# Minibinder mutants against an EthD domain-containing protein

The target is an EthD domain-containing protein from Pseudomonadota.

Target sequence: MEFSDRQLADMADQPDAVIVYVTYRGTVGTRFDKNYYVERHLPLVMRSWARYGLEGVAAFFPGAMQNGTIAICECRFRDEAAIAAAFASPEAGPVMADLERFTDVTPRRVLGIAL

Starting binder sequence: MRIETLKVSDELFVAVAYLDDGTELSVSLNIDAISGKDRRRSARYYFRRLVPALLFHVREYRNQ

Predicted complex (target, then binder):
Amino acid sequence: MEFSDRQLADMADQPDAVIVYVTYRGTVGTRFDKNYYVERHLPLVMRSWARYGLEGVAAFFPGAMQNGTIAICECRFRDEAAIAAAFASPEAGPVMADLERFTDVTPRRVLGIAL
Amino acid sequence: MRIETLKVSDELFVAVAYLDDGTELSVSLNIDAISGKDRRRSARYYFRRLVPALLFHVREYRNQ
Repeated sequence: MEFSDRQLADMADQPDAVIVYVTYRGTVGTRFDKNYYVERHLPLVMRSWARYGLEGVAAFFPGAMQNGTIAICECRFRDEAAIAAAFASPEAGPVMADLERFTDVTPRRVLGIAL
Repeated sequence: MRIETLKVSDELFVAVAYLDDGTELSVSLNIDAISGKDRRRSARYYFRRLVPALLFHVREYRNQ
């Protein structure tokens, strides 16, 4: 599967941006409140880390027949230094403390795949 | 593998991967699940975000 040159050029309209994928894995019985995540947690993350270079977050939800992945959040940062600053920031504490309000899962953080 | 993208509505976008073993993996994006500078982007931009997220999902599936 290949993307057209135009599609690739459109993806490069934000040079040097770095993606972190934050994933939540679980089973059928795992608590994950999607509405809270979208309506409360993601805005909190943006408010908390925009000053350190977080540019956007987007939640992607795998289909119901998928492999134990409940949610994938794309966190787009200005650069790698912004990632380090956000995760080391004082605001990281409240962001991580908010997890218990919507899930029992400890998320994984993975640097995104270069295109 | 084969990848398809679909605009389901003005608010919901989906990407599906059909793997060689017959497995189908998908991710969906509702525009309400976007915060920050990326709001009010074109459908092309949403598909541009969907496909890398789908590929990440496929990679995670294969590495289990």

Every structure and outcome here is a computed prediction, and none is a laboratory measurement.

## 1. R48L+R59P

In the binder's helix, Arg48 rests against target Met11, while Arg59 has no lasting partner. This mutant's predicted affinity is much lower than that of the starting design. It has no reliable modelled placement on the target. Proline may disrupt the helix, though the loss of Arg48 could also matter.

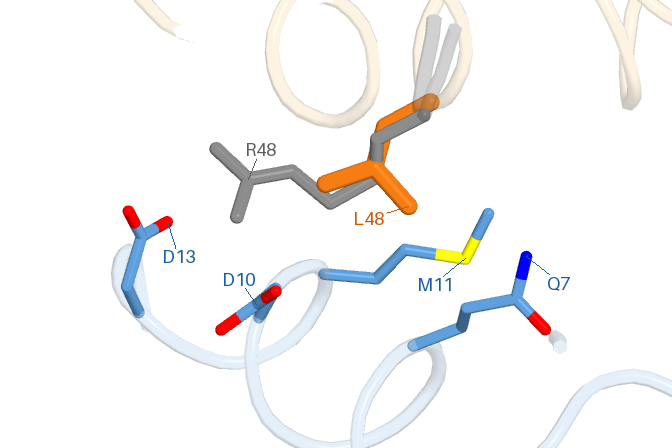
R48L near target Gln7, Asp10, Met11 and Asp13, with the old side chain gray, the new one orange and target residues blue. The close-ups each come from a single predicted structure, whose polar contacts are dashed; the text counts only contacts that most of the models share.

## 2. S35T+F56W

Binder loop residue Ser35 touches target Met46 and pairs backbones with Val57; helix residue Phe56 nestles among target Tyr21, Thr23, Ile72 and Val110. Carrying both substitutions, the binder is expected to attach far less firmly. Thr35 adds target Leu42, but Trp56 meets only Thr23 and Thr69, and binder Glu60 loses its salt bridge to target Arg108. Tryptophan may fit the phenylalanine's pocket poorly.

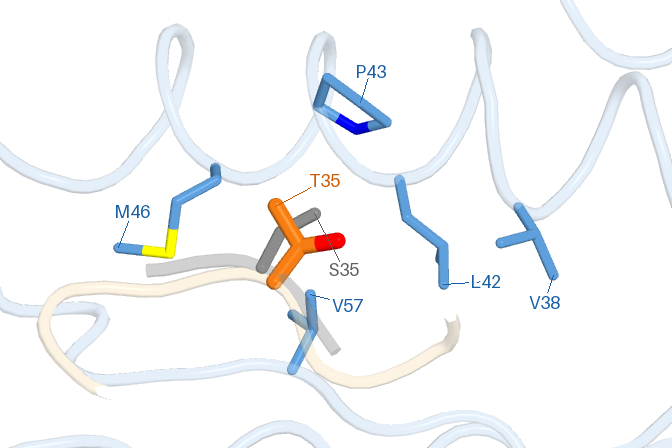
S35T beside target Leu42, Met46 and Val57.

## 3. A33V+Y61S

Binder loop residue Ala33 touches target Val38 and forms a backbone hydrogen bond with Ala59; helix residue Tyr61 makes no stable contact. The predicted effect is a looser hold. Ser61 bonds to target Asn67, but backbone bonds to target Ala59 and Glu55 disappear. Branched valine may keep the loop from lying close.

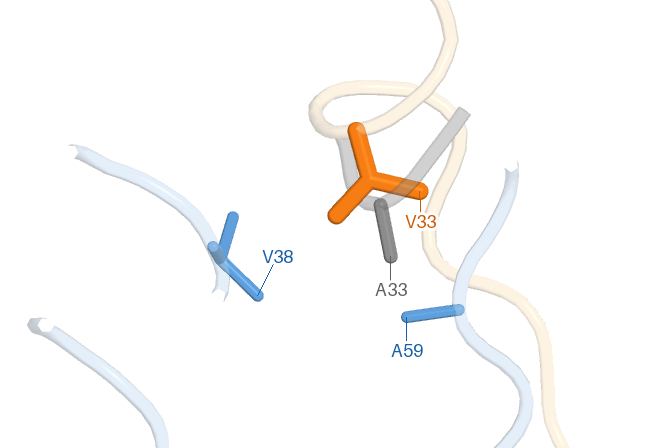
A33V beside target Val38 and Ala59.

## 4. S26Q+H57D

Binder strand residue Ser26 hydrogen-bonds to target Gly63 and Gln66; helix residue His57 touches target Pro62 and Ile72 and bonds to Gln66. Modelled affinity appears lower than that of the best design so far. Of serine's bonds, Gln26 keeps only the backbone pairing with Gly63, while Asp57 trades Pro62 and Gln66 for target Asn67 and Thr69. The new bonds apparently fail to compensate.

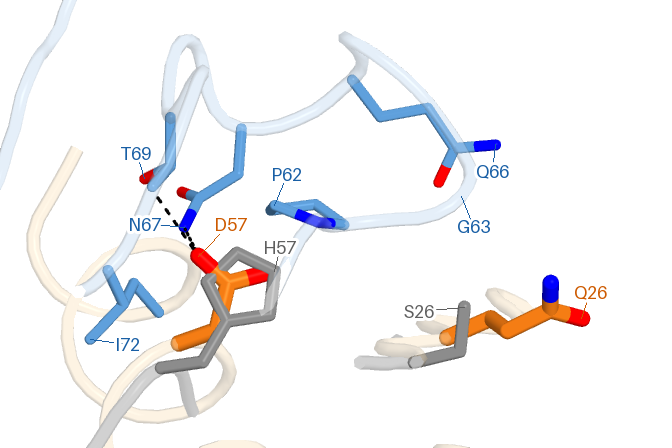
S26Q and H57D among target Pro62, Gly63, Gln66, Asn67, Thr69 and Ile72.

## 5. S35T+R44Q

Binder Ser35 lies against target Met46 and Val57, while helix residue Arg44 has no regular partner. With these substitutions, the binder is predicted to attach about as firmly, and neither is kept. Thr35 retains the backbone bond and adds target Leu42. Threonine seems tolerated, which points to F56W as the main liability in mutant 2.

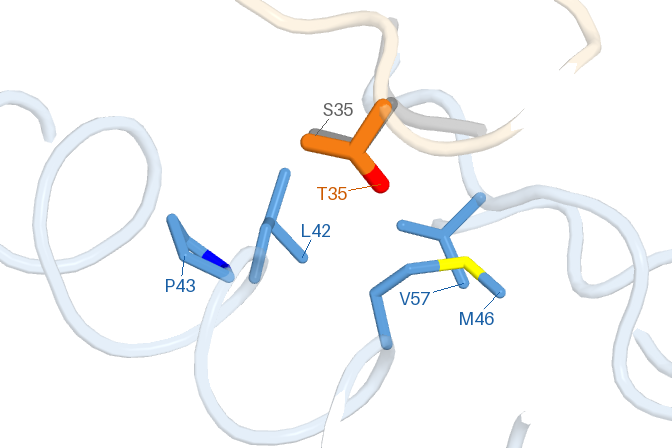
S35T with target Leu42, Pro43, Met46 and Val57.

## 6. M1I+A33V

The binder's terminal Met1 has no persistent contact, and Ala33 sits against target Val38 and Ala59. The computed hold is much looser. Ile1 only grazes target Asp5. Val33 keeps both neighbors but again lacks the backbone bond, and binder Ser26 loses a bond to target Gly63. Poorer bonding to the target's backbone is a plausible cause.

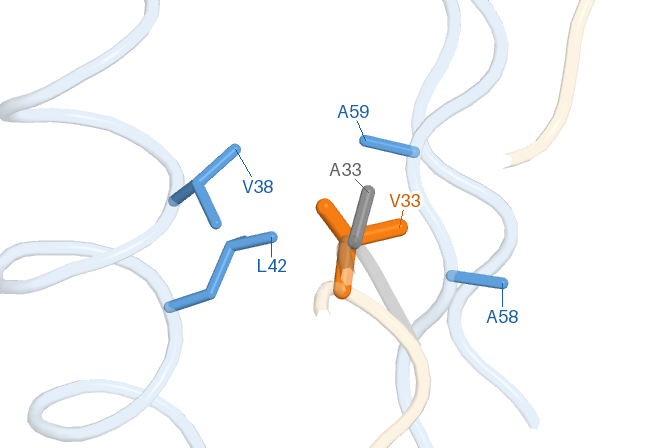
A33V among target Val38, Leu42, Ala58 and Ala59.

## 7. A33V+Y45P

Binder Ala33 pairs with target Ala59, and helix residue Tyr45 brushes target Arg76. Predicted affinity falls below that of the best design so far. Pro45 makes no lasting contact, and links to target Ala59, Glu55 and Arg108 vanish. All three Val33 mutants lose the Ala59 bond, implicating valine, although each carries another substitution.

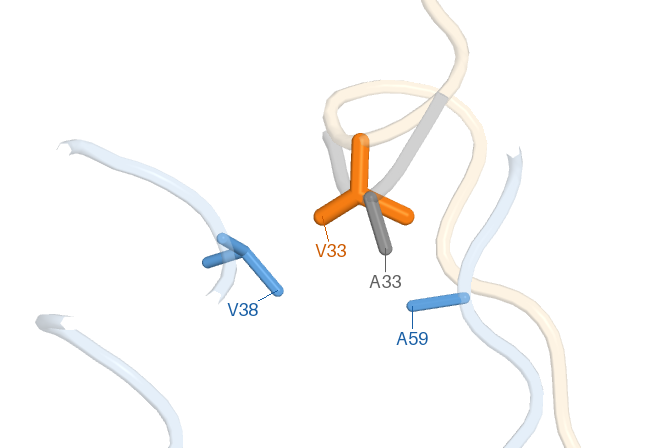
A33V next to target Val38 and Ala59.

## 8. L29K+F56H

Binder strand residue Leu29 leans on target Phe60, and Phe56 fills the pocket around target Tyr21 and Ile72. Carrying this pair, the binder is expected to attach far less firmly. No dependable bound arrangement emerges. Both substitutions make hydrophobic contact positions more polar, so either could be responsible.

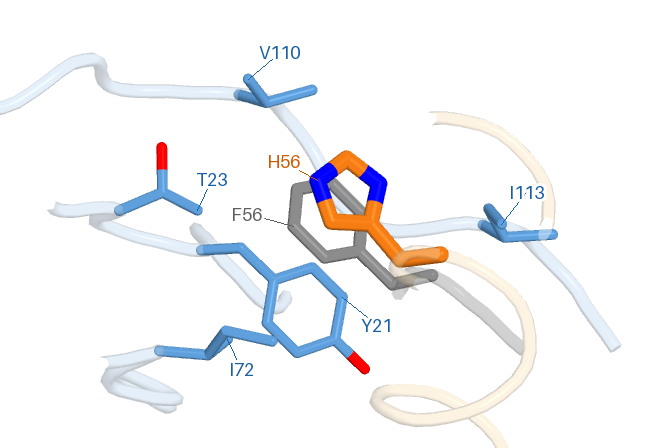
F56H overlaid on the earlier pose, with target Tyr21, Thr23, Ile72 and Val110.

## 9. L29R+L55Y

Binder Leu29 contacts target Phe60, whereas helix residue Leu55 has no steady partner. The modelled hold becomes much looser. Arg29 still reaches Phe60 and Tyr55 gains nothing, so the contacts leave the drop unexplained. Burying a charge beside the ring may be costly, or tyrosine may disturb the binder's fold.

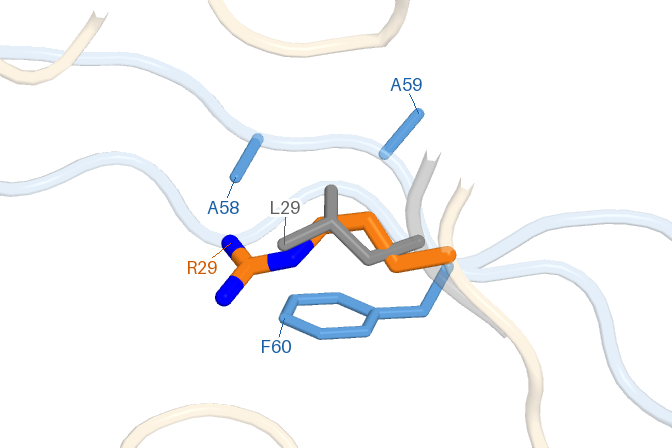
L29R beside target Ala58, Ala59 and Phe60.

## 10. E24H+Q64L

Binder strand residue Glu24 grazes target Gln66, and terminal Gln64 brushes target Arg25 and Asn67. Predicted affinity seems about the same, so the starting design stays. His24 has no stable contact, while Leu64 settles against Asn67. These peripheral changes may be too small to matter.

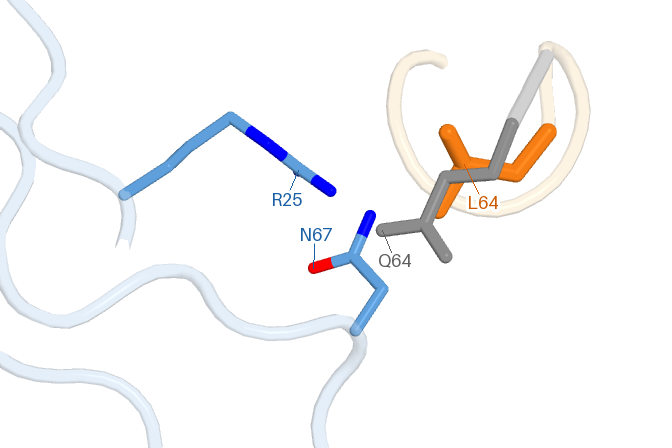
Q64L near target Arg25 and Asn67.

## 11. R48F+H57K

Binder Arg48 touches target Met11, and His57 meets target Pro62, Gln66 and Ile72. With both replaced, the binder is predicted to attach much less firmly. Phe48 finds no partner, while Lys57 bonds to Gln66 and target Thr69 but leaves Pro62 and Ile72. The binder shifts, losing its backbone pairing with target Gly63. Together with mutant 4, this suggests that histidine's compact ring suits the site.

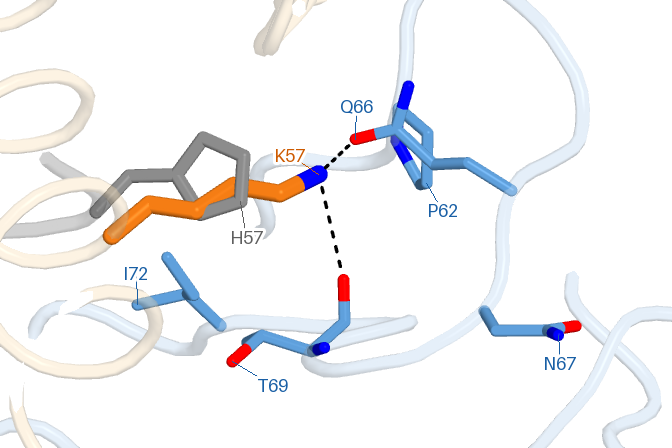
H57K among target Pro62, Gln66, Thr69 and Ile72.

## 12. I34T+L54I

Binder loop residue Ile34 skims target Val57 and Ala58; helix residue Leu54 has no lasting contact. The predicted hold is tighter, and both substitutions are carried forward. Their own contacts are unchanged, but binder Val27 now reaches target Phe60, and the backbones of binder Glu24 and Pro52 bond to target Gln66 and Tyr21, respectively. The benefit may come indirectly from better seating.

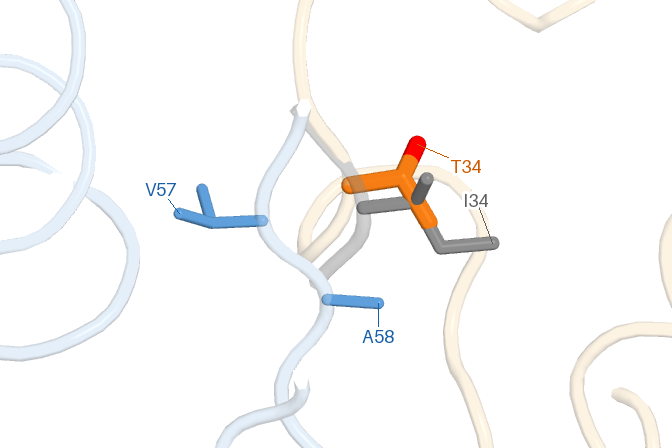
I34T beside target Val57 and Ala58.

## 13. E24V+Q64F

Binder Glu24 now bonds through its backbone to target Gln66, and Gln64 rests on target Asn67. Computed affinity appears far below that of the best design so far. Phe64 spreads over target Arg25, Asn67 and Gly68, but Val24 only grazes Gln66, and binder Pro52 and His57 lose hydrogen bonds. Extra packing at the tip may come at the expense of the fit elsewhere.

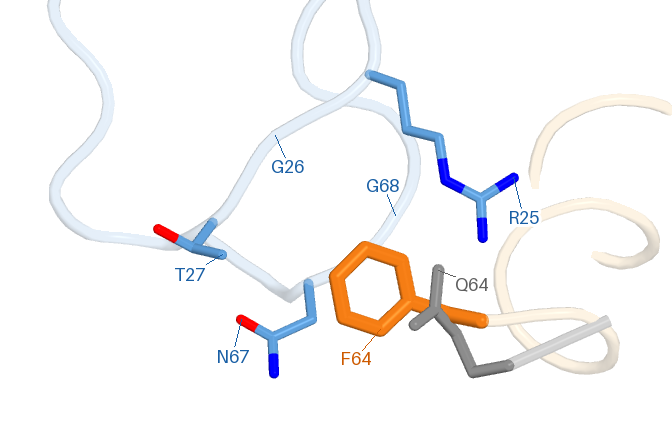
Q64F with target Arg25, Asn67 and Gly68, the old binder overlaid on the new pose.

## 14. L50I+F56A

On the binder's helix, Leu50 touches target Phe60, and Phe56 contacts target Tyr21, Thr23, Ile72 and Val110. Carrying these substitutions, the binder is expected to attach far less firmly. Its placement becomes uncertain. Alanine probably leaves the pocket empty, though isoleucine's branching may contribute.

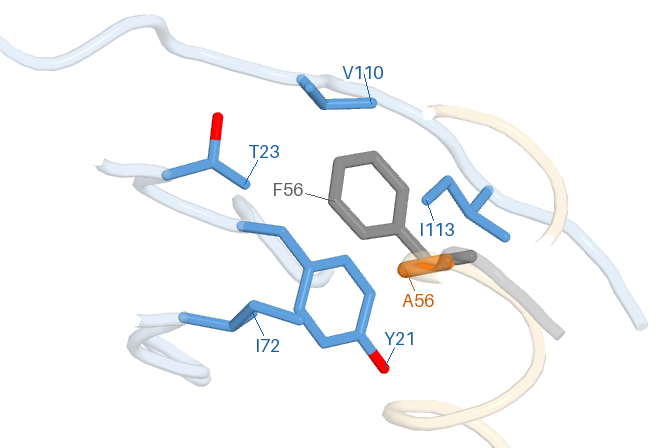
F56A among target Tyr21, Thr23, Ile72 and Val110.

## 15. D32R+G36A

In the binder's loop, Asp32 lightly touches target Val38, and Gly36 has no steady partner. The modelled hold tightens, and both substitutions are kept. Neither gains a contact, but binder Lys37 adds a bond to the backbone of target Glu55, while binder Glu60 loses its salt bridge to Arg108. Alanine may stiffen the loop, or the charge reversal may help.

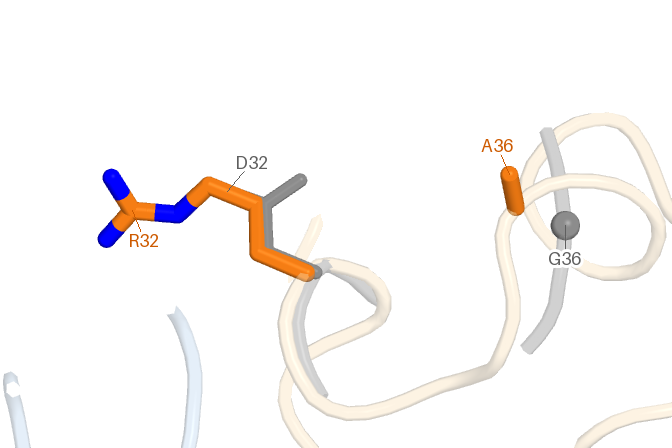
D32R and G36A, with no target residue close enough to be drawn.

## 16. L25N+P52Y

Binder strand residue Leu25 lies against target Gln66; helix residue Pro52 bonds to target Tyr21 and touches Leu115. Predicted affinity roughly matches that of the best design so far, which stays. Asn25 merely brushes target Asn67. Tyr52 keeps Leu115 and exchanges Tyr21 for target Met11, and binder Arg48 forms a salt bridge with target Asp16. Gains and losses may cancel.

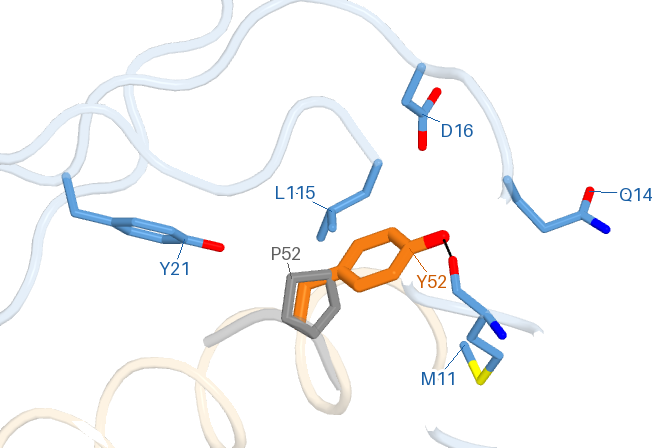
P52Y among target Met11, Asp16, Tyr21 and Leu115.

## 17. D38E+L50F

Binder loop residue Asp38 forms a salt bridge with target Arg76, and Leu50 meets target Phe60. With this pair, the binder is predicted to attach much less firmly. Phe50 still touches Phe60, but Glu38 loses the bridge, and neighboring Lys37 loses its added bond to target Glu55. Glutamate may be too long despite its matching charge, and phenylalanine may crowd the interface.

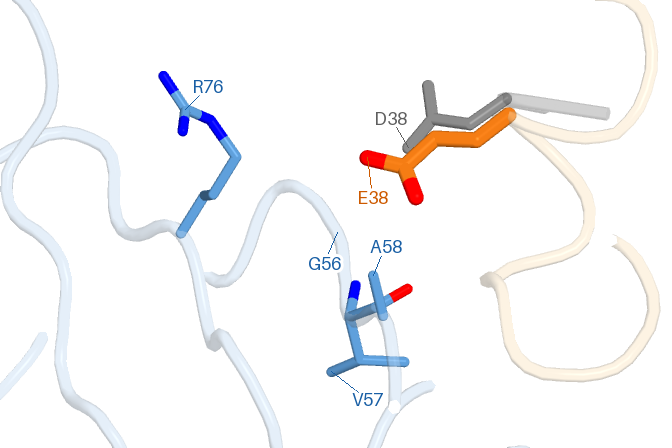
D38E near target Gly56, Val57, Ala58 and Arg76.

## 18. L29M+F47T

Binder Leu29 rests on target Phe60, and helix residue Phe47 on target Met1. The computed effect is a looser hold. Met29 retains Phe60, while Thr47 only skims target Met1 and Phe3. Losing the aromatic ring may cost packing, or flexible methionine may fit less snugly than leucine.

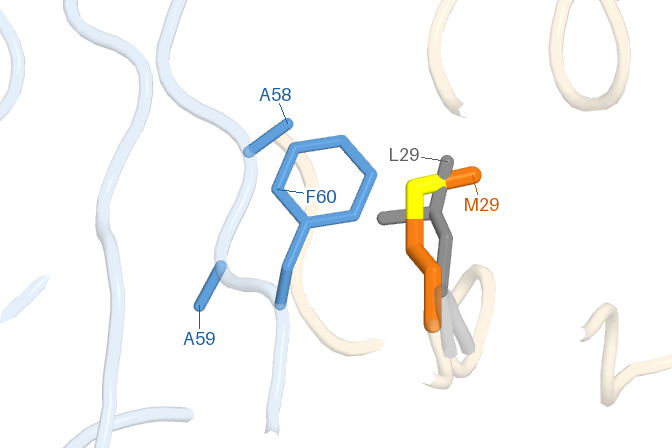
L29M beside target Ala58, Ala59 and Phe60.

## 19. R2N+Y45W

Arg2, in the binder's first strand, grazes target Glu2, Phe3 and Asp5; binder Tyr45 now hydrogen-bonds to target Arg76. Predicted affinity is higher than that of the best design so far, and both substitutions are kept. Asn2 has no stable contact. Trp45 and binder Arg49 lie against Arg76, binder Leu29 reaches target Ala58, and the salt bridge to target Arg108 returns. Tryptophan's broad ring may suit arginine's positive charge, although its contribution is not isolated.

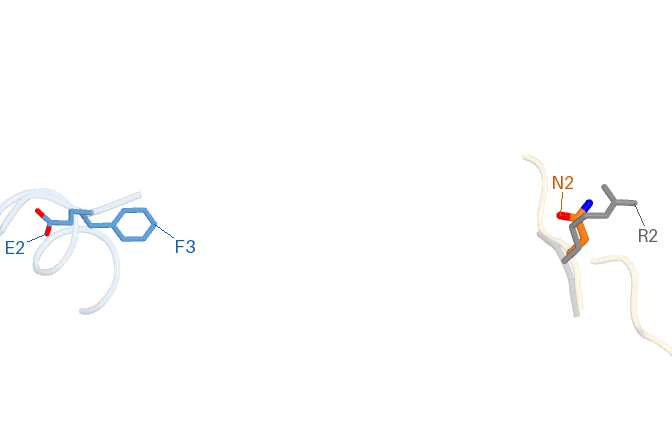
R2N near target Glu2 and Phe3.

## The resulting design

Mutant 19 ranks highest overall. It carries R2N+D32R+I34T+G36A+Y45W+L54I and is predicted to bind far more tightly than the start, with a confidently modelled interface.

Final binder sequence: MNIETLKVSDELFVAVAYLDDGTELSVSLNIRATSAKDRRRSARWYFRRLVPAILFHVREYRNQ

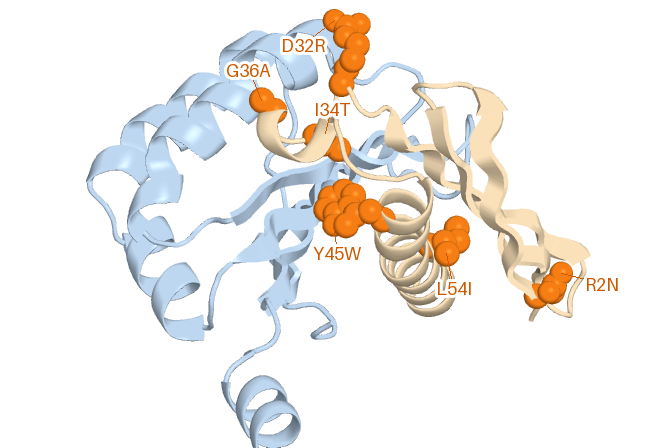
The final complex, with the target pale blue, the binder pale orange and side chains that differ from the start as orange spheres.

## What this target wants

The predictions favor a binder that hydrogen-bonds along the target's backbone: binder Ser26, Ser28, Ala33, Ser35 and Lys37 meet target Gly63, Phe61, Ala59, Val57 and Glu55, respectively. Small side chains seem to suit binder positions 26 and 33, while 35 appears to accept threonine.

They also favor nonpolar binder residues at 27, 29, 50 and 53 around target Phe60, phenylalanine at 56 in the pocket of target Tyr21, Thr23, Ile72 and Val110, and histidine at 57 against target Pro62 and Ile72. Binder Asp38, Arg49 and Glu60 complement target Arg76, Glu74 and Arg108, though the last bridge seems dispensable, and binder Trp45 adds packing against Arg76.

Because the substitutions come in pairs, individual blame remains an inference. Within that limit, the predictions argue against new prolines at binder positions 45 and 59, valine at 33, charged replacements at 29 or 57, a longer acid at 38, and tryptophan, histidine or alanine in place of Phe56.